Interviewer: The target is a single-stranded DNA-binding protein from an uncultured Caudovirales phage: MLNHVTLIGRLVADPESKQTTTGKSVCNIRIAVDRKGREKETDFFSCTAFGQTGDALATYATKGRLVAIVGKIQLDNYTDKEGVKKQSIKIIVDQWTLLDSRKEQDDQTLPPPNPRPAGQIKVDDIDDPFAD

The starting binder is an antibody Fv: VH: QVQLQQSDAELVKPGASVKISCKASGYTFTYADMHWVKQKPEQGLEWIGYIFPGDGETKYNEKFKGKATLTADKSSSTAYMQLNSLTSEDSAVYFCKMDFTRYWGQGTTLTVSS VL: DIVMTQSQKFMSTSLGNRVSVTCKASQNVKIRVAWFQQKPGQSPKTLIYSASYRASGVPDRFTGSGSGTDFTLTINNVQSEDLAEYFCQQHLYQPYTFGGGTKLEIK

Backbone model:
């Protein structure tokens, strides 16, 4: 059966990682995707990447970057503390790519990019939407 | 300017609950995680958890699950942390913090004393 | 939980010197380490995040470096207002743990 989603959005925070009880690496990001209707609303999508895909996201993705996500939708059913059945929606990332241009990094202290050159030194100087 | 204004210091008895507020201004409240941090006198800092006001998602340090409950009110741009079943170990300064920027709240001192 | 170790609890230096505060993570946290400054009687302030990004308004004399497990906050041309305690925090794996702090004294 087919389960496929493509999203383009901006990271609203730096990546977060988790290890499962079996030691598997998991990387979580949240992206903002603006709606194009009459009302200017934003949807926030929780995205999860595993393994090498997740490790690369954890290394190179940064708050504010424009990213394309290719993956699938996963619905997680659970019961909350009060016994109420709930459903959460998660995007499982198969592929990602950064879409915005950044001035390349030239600092040797940065980790080697995983096939993408990432300019990380200038992000704070240019792209902090929450600074004055 | 970004500002995080926390509620006033609290003196409470063991077993009580308290709700600390953090009113945000100067940025889009729904676009950044709001973190909470505990600092005991002469001790380090402990991360309690965060709430993302954009969708209401919360994450907690397991140490504080059941102790702390994080909420946010989009209409007032205010984040809240409720602390339950207070003991002397909960006496500390609590900070709200907008994600990884420079902006921390001024802190709220909680004293739990019998 | 990931332990963040700041092996030097106290450091002394003179005005104008260069000082380095170190932080070691018990696991690889990639570049996801933040640095905070806390002056006596004040709330902390974020200096650095993601190992080397300066927060808005932080002077250029503060630089961060490192990746993996070893991280350094370097203060060039130390000023009198740099008298403070400095904390690292990893922000990759929950819970986001802090180092124990390093108090910088100015002789």
């Amino acid at each position: 059966m087919l389960n496929h989603v493509t999203l383009i959005g901006r990271l609203v925070a730096d990546p977060e990682s988790k290890q499962t009880t079996t030691g598997k690496s998991v990387c979580n990001i949240r992206i903002a995707v603006d709606r194009k209707g009459r009302e200017k609303e934003t949807d926030f999508f929780s995205c999860t990447a595993f393994g090498q895909t997740g490790d690369a996201l954890a290394t190179y993705a940064t708050k504010g970057r424009l990213v394309a996500i290719v993956g699938k939708i996963q619905l997680d059913n659970y019961t909350d503390k009060e016994g109420v059945k709930k459903q959460s929606i998660k995007i499982i990332v198969d592929q990602w790519t950064l879409l915005d241009s950044r001035k390349e990094q030239d600092d040797q202290t940065l980790p080697p990019p995983n096939p993408r050159p990432a300019g990380q030194i200038k992000v704070d100087d240019i792209d902090d939407p929450f600074a004055d | 300017q970004v500002q995080l204004q926390q509620s006033d210091a609290e003196l409470v008895k063991p077993g009580a609950s308290v709700k600390i507020s953090c009113k945000a201004s100067g940025y889009t409240f729904t676009y950044a995680d709001m973190h909470w941090v505990k600092q005991k006198p002469e001790q380090g800092l402990e991360w309690i958890g965060y709430i993302f006001p954009g969708d209401g998602e919360t994450k907690y340090n397991e140490k504080f699950k059941g102790k702390a409950t994080l909420t946010a009110d989009k209409s007032s741009s205010t984040a809240y942390m409720q602390l339950n079943s207070l003991t002397s170990e909960d006496s500390a300064v609590y900070f709200c913090k907008m994600d990884f920027t420079r902006y921390w709240g001024q802190g709220t001192t909680l004293t739990v004393s019998s | 939980d990931i332990v963040m170790t700041q092996s030097q609890k106290f450091m002394s230096t003179s005005l104008g010197n260069r000082v380095s505060v170190t932080c070691k993570a018990s696991q690889n946290v990639k570049i996801r380490v933040a640095w905070f400054q806390q002056k006596p009687g004040q709330s902390p302030k974020t200096l650095i995040y993601s190992a080397s990004y300066r927060a808005s308004g932080v002077p250029d004399r503060f630089t961060g470096s490192g990746s993996g497990t070893d991280f350094t906050l370097t203060i060039n041309n130390v000023q009198s207002e740099d008298l403070a305690e400095y904390f690292c925090q990893q922000h990759l794996y929950q819970p986001y743990t802090f180092g124990g702090g390093t108090k910088l004294e100015i002789k």

How does it sit?

Designer: Every structure and outcome here is a model's prediction, untested by experiment. H: and L: mark the heavy and light chains, each numbered sequentially; unprefixed residues are the target's. The heavy chain covers a strand surface around R30 and F44, and H:D99 pairs with K63. The light chain meets the D14 to K18 stretch and the helix carrying A58.

Interviewer: Does H:F52→K improve binding?

Designer: No, the prediction is a large regression. This CDR-H2 ring rests against V12, R30 and F44, and the mutant has no reliable pose. Lysine probably fails by replacing a flat, hydrophobic surface with positive charge beside R30.

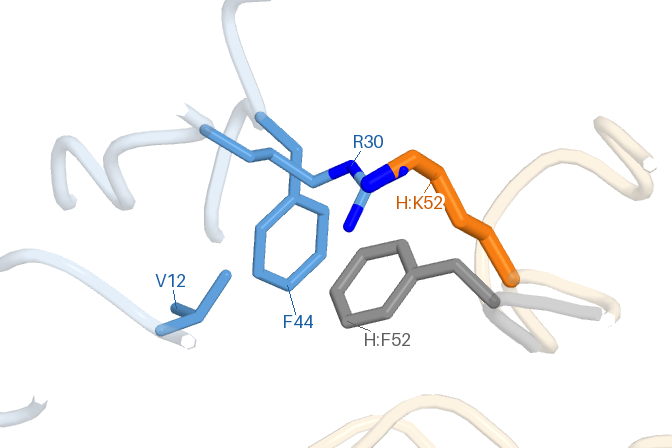
H:F52→K laid onto the earlier pose by V12, R30 and F44, with the old side chain gray, the new orange and target residues blue. The close-ups each come from a single predicted structure, whose polar contacts are dashed; the text counts only contacts that most of the models share.

Interviewer: How does L:Y53→R stack up against the starting design?

Designer: Ahead in predicted binding, so it carries forward. The CDR-L2 tyrosine only grazes T62, whereas arginine lies against P112 in the target's tail. The pose shifts and L:K30 loses its salt bridge to D55. Arginine's reach may help.

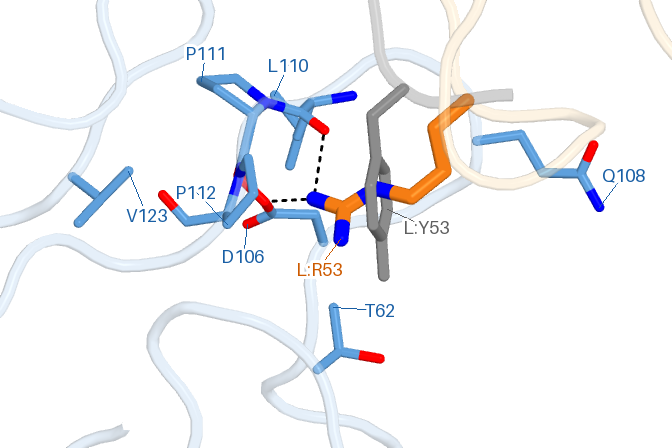
L:Y53→R with target residues including T62, D106 and P112.

Interviewer: Is H:Y27→N likely to reinforce the interaction?

Designer: No, likely to undermine it badly. This tyrosine has no lasting target contact, so contacts don't explain why the mutant finds no dependable pose. The ring may support CDR-H1's shape.

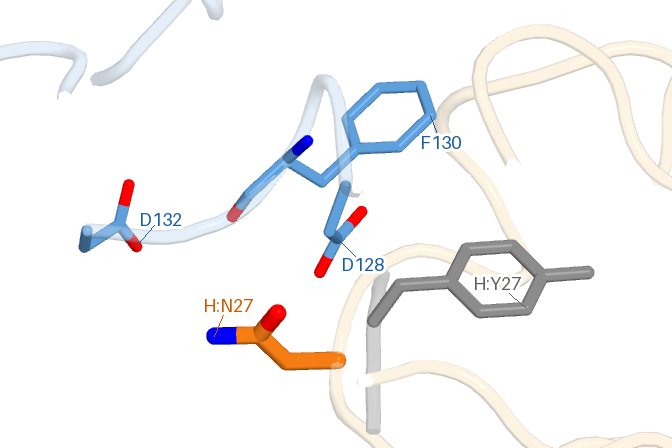
H:Y27→N laid onto the earlier pose, with D128, F130 and D132.

Interviewer: Do H:T30→I and H:D33→W together leave affinity intact?

Designer: No, predicted affinity drops sharply, and the placement becomes uncertain. In CDR-H1, H:T30 only brushes F44, but H:D33 forms a salt bridge with R30, which bulky, neutral tryptophan cannot. That is my suspect, though neither swap is isolated.

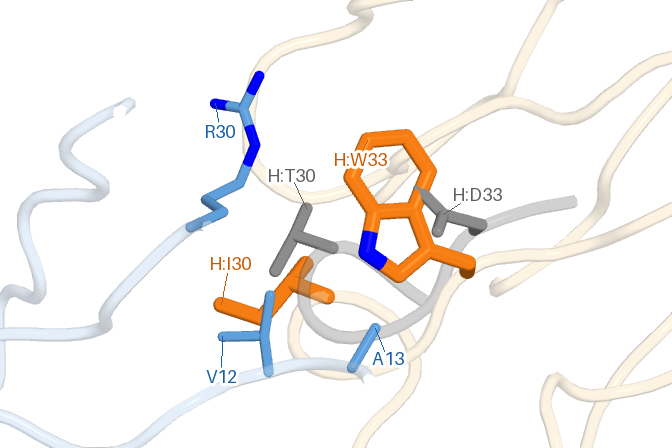
H:D33→W and H:T30→I with V12, A13 and R30.

Interviewer: True or false: L:Q27→H with L:R32→T binds less tightly than the best design so far.

Designer: True, far less tightly by prediction, with no trustworthy pose. In CDR-L1, L:Q27 has no regular contact, while L:R32 pairs with D14, lies against P15 and hydrogen-bonds to the backbone of A58 and A61. Threonine lacks that reach and charge, though both swaps may contribute.

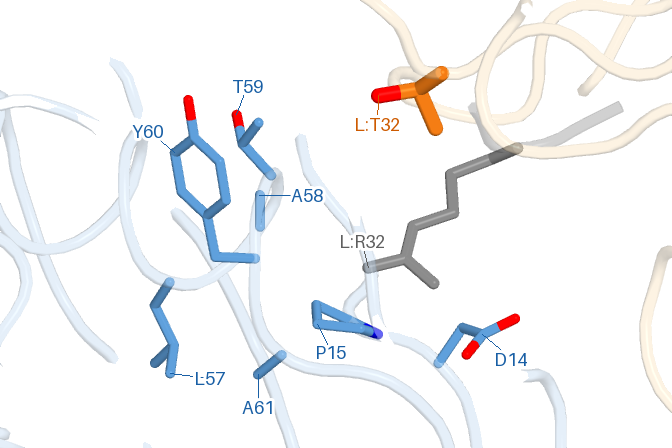
L:R32→T with target residues including D14, P15, A58 and A61.

Interviewer: Is L:L92→V an improvement?

Designer: No, a large predicted regression, without a convincing pose. This CDR-L3 leucine touches S17, and their backbones share a hydrogen bond. Valine is shorter and branches nearer the backbone, which may disturb that pairing.

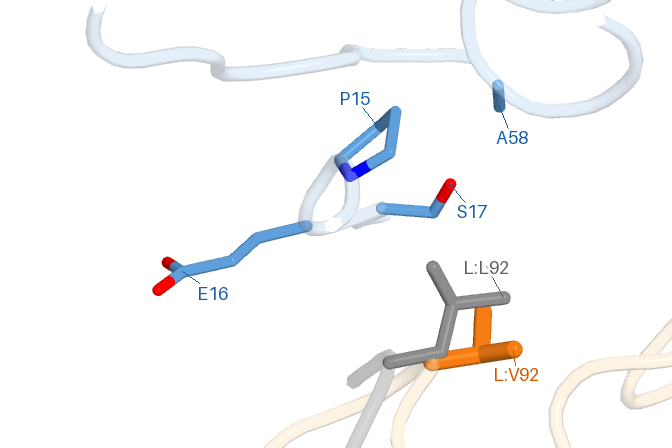
L:L92→V with P15, E16, S17 and A58.

Interviewer: How does H:E57→D compare?

Designer: Roughly level in predicted binding, so glutamate stays. The pose shifts, but either acid in this CDR-H2 position makes the salt bridge to R30, suggesting charge matters more than length.

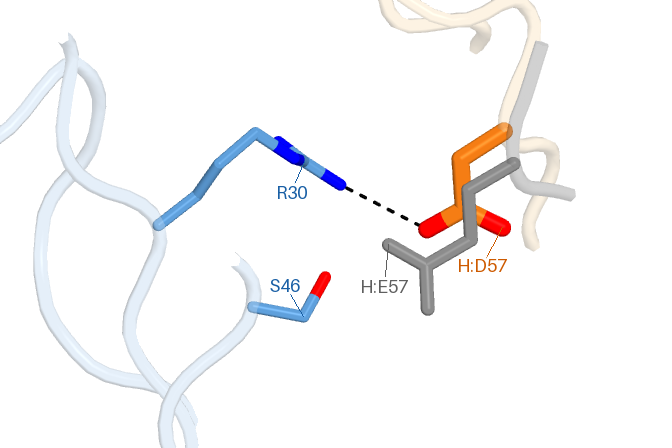
H:E57→D with R30 and S46.

Interviewer: Is L:Q94→T likely to strengthen the interaction?

Designer: Yes, likely so, and it joins the best design so far. This CDR-L3 residue trades a hydrogen bond to E16 for packing against it. The pose adjusts, H:K59 gains a salt bridge to E16, and H:A32 and H:M98 meet L110. The shorter side chain may make room for that arrangement.

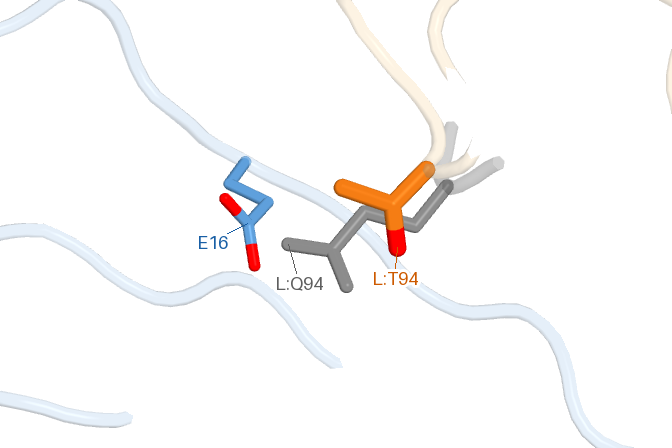
L:Q94→T with E16.

Interviewer: Does L:Y93→W preserve affinity?

Designer: No, predicted affinity drops. Both rings lie along S17, K18 and Q19, but the pose moves and H:A32 and H:M98 lose L110. The larger ring may nudge the antibody while gaining no new partner.

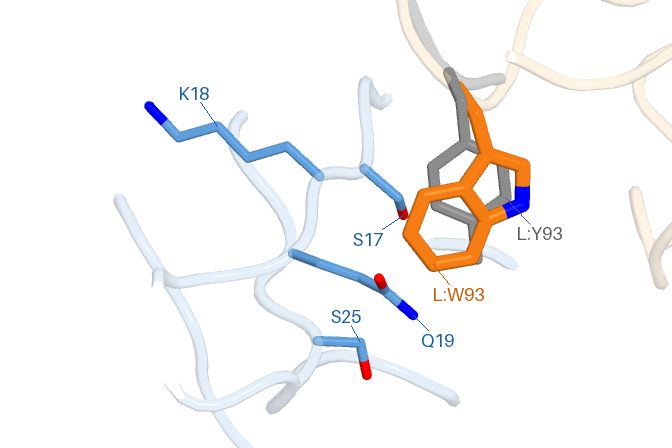
L:Y93→W with S17, K18, Q19 and S25.

Interviewer: True or false: H:T28→L with L:S50→Y binds less tightly than the best design so far.

Designer: True, the prediction is much weaker, with no settled pose. At this stage H:T28 just skims P112, and L:S50 skims D14. Tyrosine might crowd the D14 region, but I can't separate the swaps.

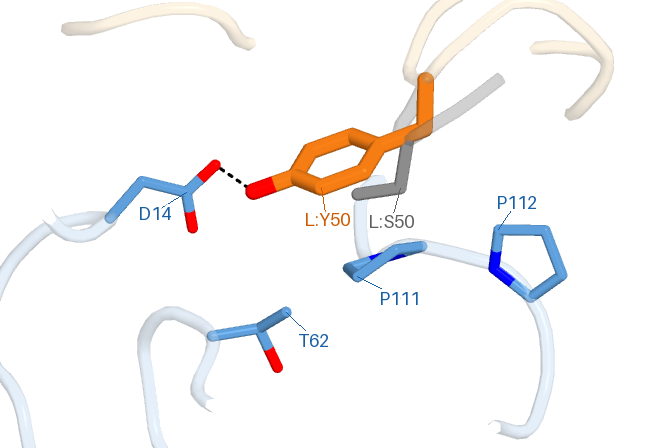
L:S50→Y with D14, T62, P111 and P112.

Interviewer: Does L:R53→K with L:Y93→N improve binding?

Designer: No, it is a predicted regression. Arginine and lysine both only graze the tail around D106. Asparagine hydrogen-bonds to the S17 backbone and still touches K18, but loses Q19. L:K30 regains D55, while the L110 contacts and L:T94's packing on E16 disappear. Lost packing may outweigh the polar gains, with neither swap singled out.

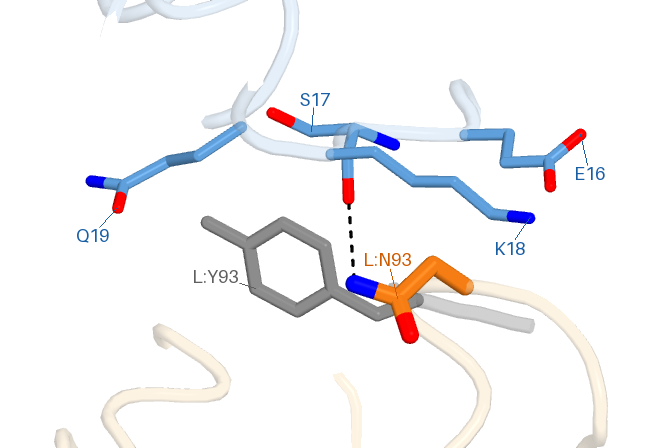
L:Y93→N with E16, S17, K18 and Q19.

Interviewer: Where does H:F52→E with H:D55→E stand?

Designer: Far behind in predicted binding, and not reliably placed. The swaps remove the ring covering V12, R30 and F44 and lengthen an acid paired with R30. Since lysine also fares badly at H:52, I suspect that patch dislikes either charge, though H:D55→E may contribute.

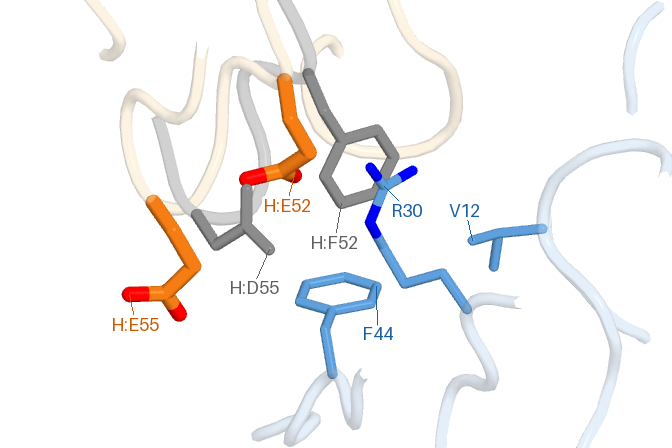
H:F52→E and H:D55→E laid onto the earlier pose, with V12, R30 and F44.

Interviewer: Are H:T28→D and H:A32→H likely to reinforce the interaction?

Designer: Yes, likely reinforced, and both carry forward. Aspartate gives up a faint touch on P112 and finds no steady partner. Histidine exchanges alanine's L110 contact for packing and a hydrogen bond with K63. H:M98 also loses L110, but H:Y31 gains the target's V12 and A32. Histidine looks the likelier contributor, though it isn't isolated.

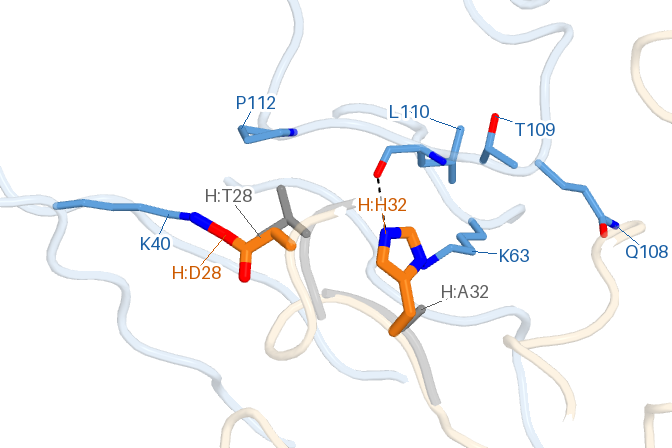
H:A32→H and H:T28→D with target residues including K63, L110 and P112.

Interviewer: Does H:H32→Y leave affinity intact?

Designer: No, predicted affinity falls steeply, and no dependable pose remains. Alanine and histidine both fit here, so tyrosine may be too long, besides sacrificing histidine's bond to K63.

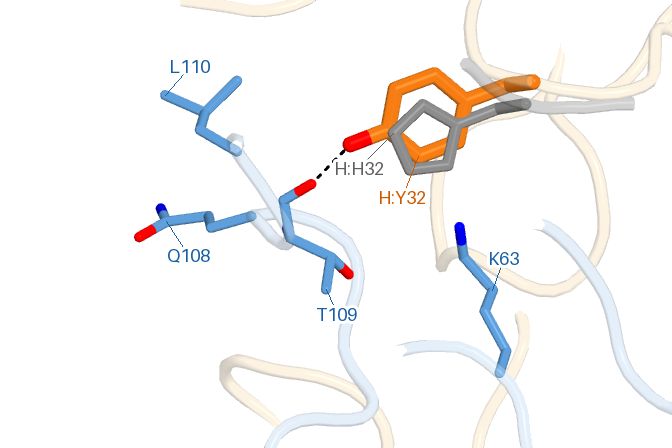
H:H32→Y with K63, Q108, T109 and L110.

Interviewer: True or false: H:F52→L with L:Y93→F binds less tightly than the best design so far.

Designer: True, predicted binding is far weaker. Leucine keeps R30 and F44 but misses V12, while phenylalanine keeps S17 and K18. H:D55 now touches F44, but H:Y31 loses it, and L:R32 loses a hydrogen bond to T62. Poorer coverage of the hydrophobic patch is plausible, although tyrosine's missing hydroxyl could matter too.

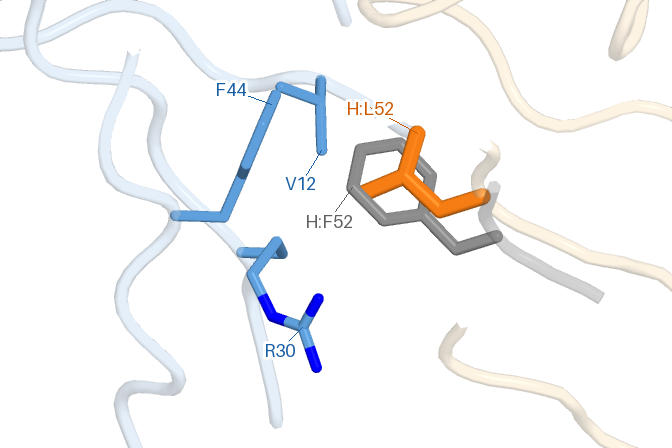
H:F52→L with V12, R30 and F44.

Interviewer: Is H:E57→F an improvement?

Designer: No, a predicted regression. The ring leans on R30 but cannot replace the salt bridge. H:D55 loses its own bridge to R30, and H:Y31 loses V12 and A32, although L:K30 regains D55. With aspartate tolerated, this position seems to favor an acid.

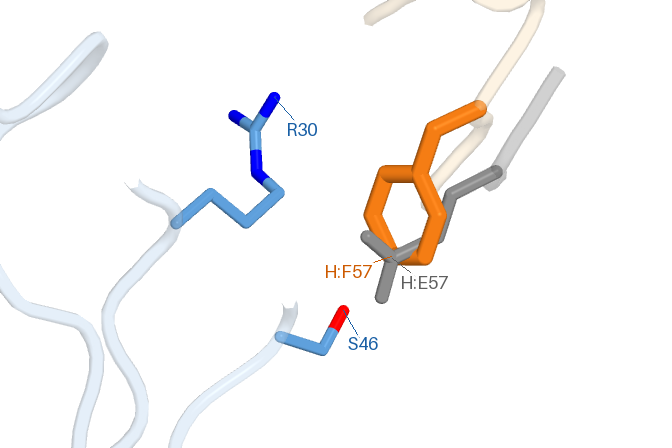
H:E57→F with R30 and S46.

Interviewer: Which design is best overall?

Designer: The one carrying L:Y53→R, L:Q94→T, H:T28→D and H:A32→H. Its predicted binding is far better than the start's, with moderate confidence in the interface.

Its sequence is: VH: QVQLQQSDAELVKPGASVKISCKASGYDFTYHDMHWVKQKPEQGLEWIGYIFPGDGETKYNEKFKGKATLTADKSSSTAYMQLNSLTSEDSAVYFCKMDFTRYWGQGTTLTVSS VL: DIVMTQSQKFMSTSLGNRVSVTCKASQNVKIRVAWFQQKPGQSPKTLIYSASRRASGVPDRFTGSGSGTDFTLTINNVQSEDLAEYFCQQHLYTPYTFGGGTKLEIK

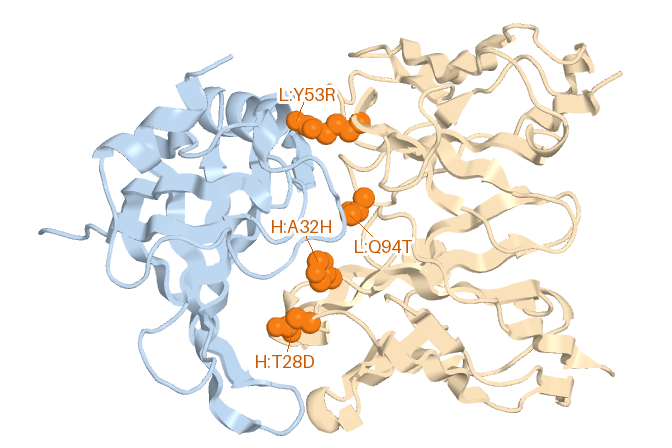
The whole final complex, with the target pale blue, the binder pale orange and side chains that differ from the start as orange spheres.

Interviewer: What does this target want from a binder?

Designer: The predictions favor aromatics at H:31 and H:52 over V12 and F44, and acids at H:33, H:55 and H:57 around R30. K63 suits histidine at H:32 and aspartate at H:99. L:R32 supplies reach and charge for D14 and the nearby helix. Leucine at L:92 and tyrosine at L:93 follow S17 and K18, while compact L:T94 sits against E16, which also engages H:Y50, H:K59 and L:Y96. Arginine is favored over tyrosine at L:53, near the tail.

The predictions argue against charge at H:52, oversized rings at H:32 or L:93, valine at L:92 and losing acids near R30. They also favor keeping H:Y27, even without a steady target contact.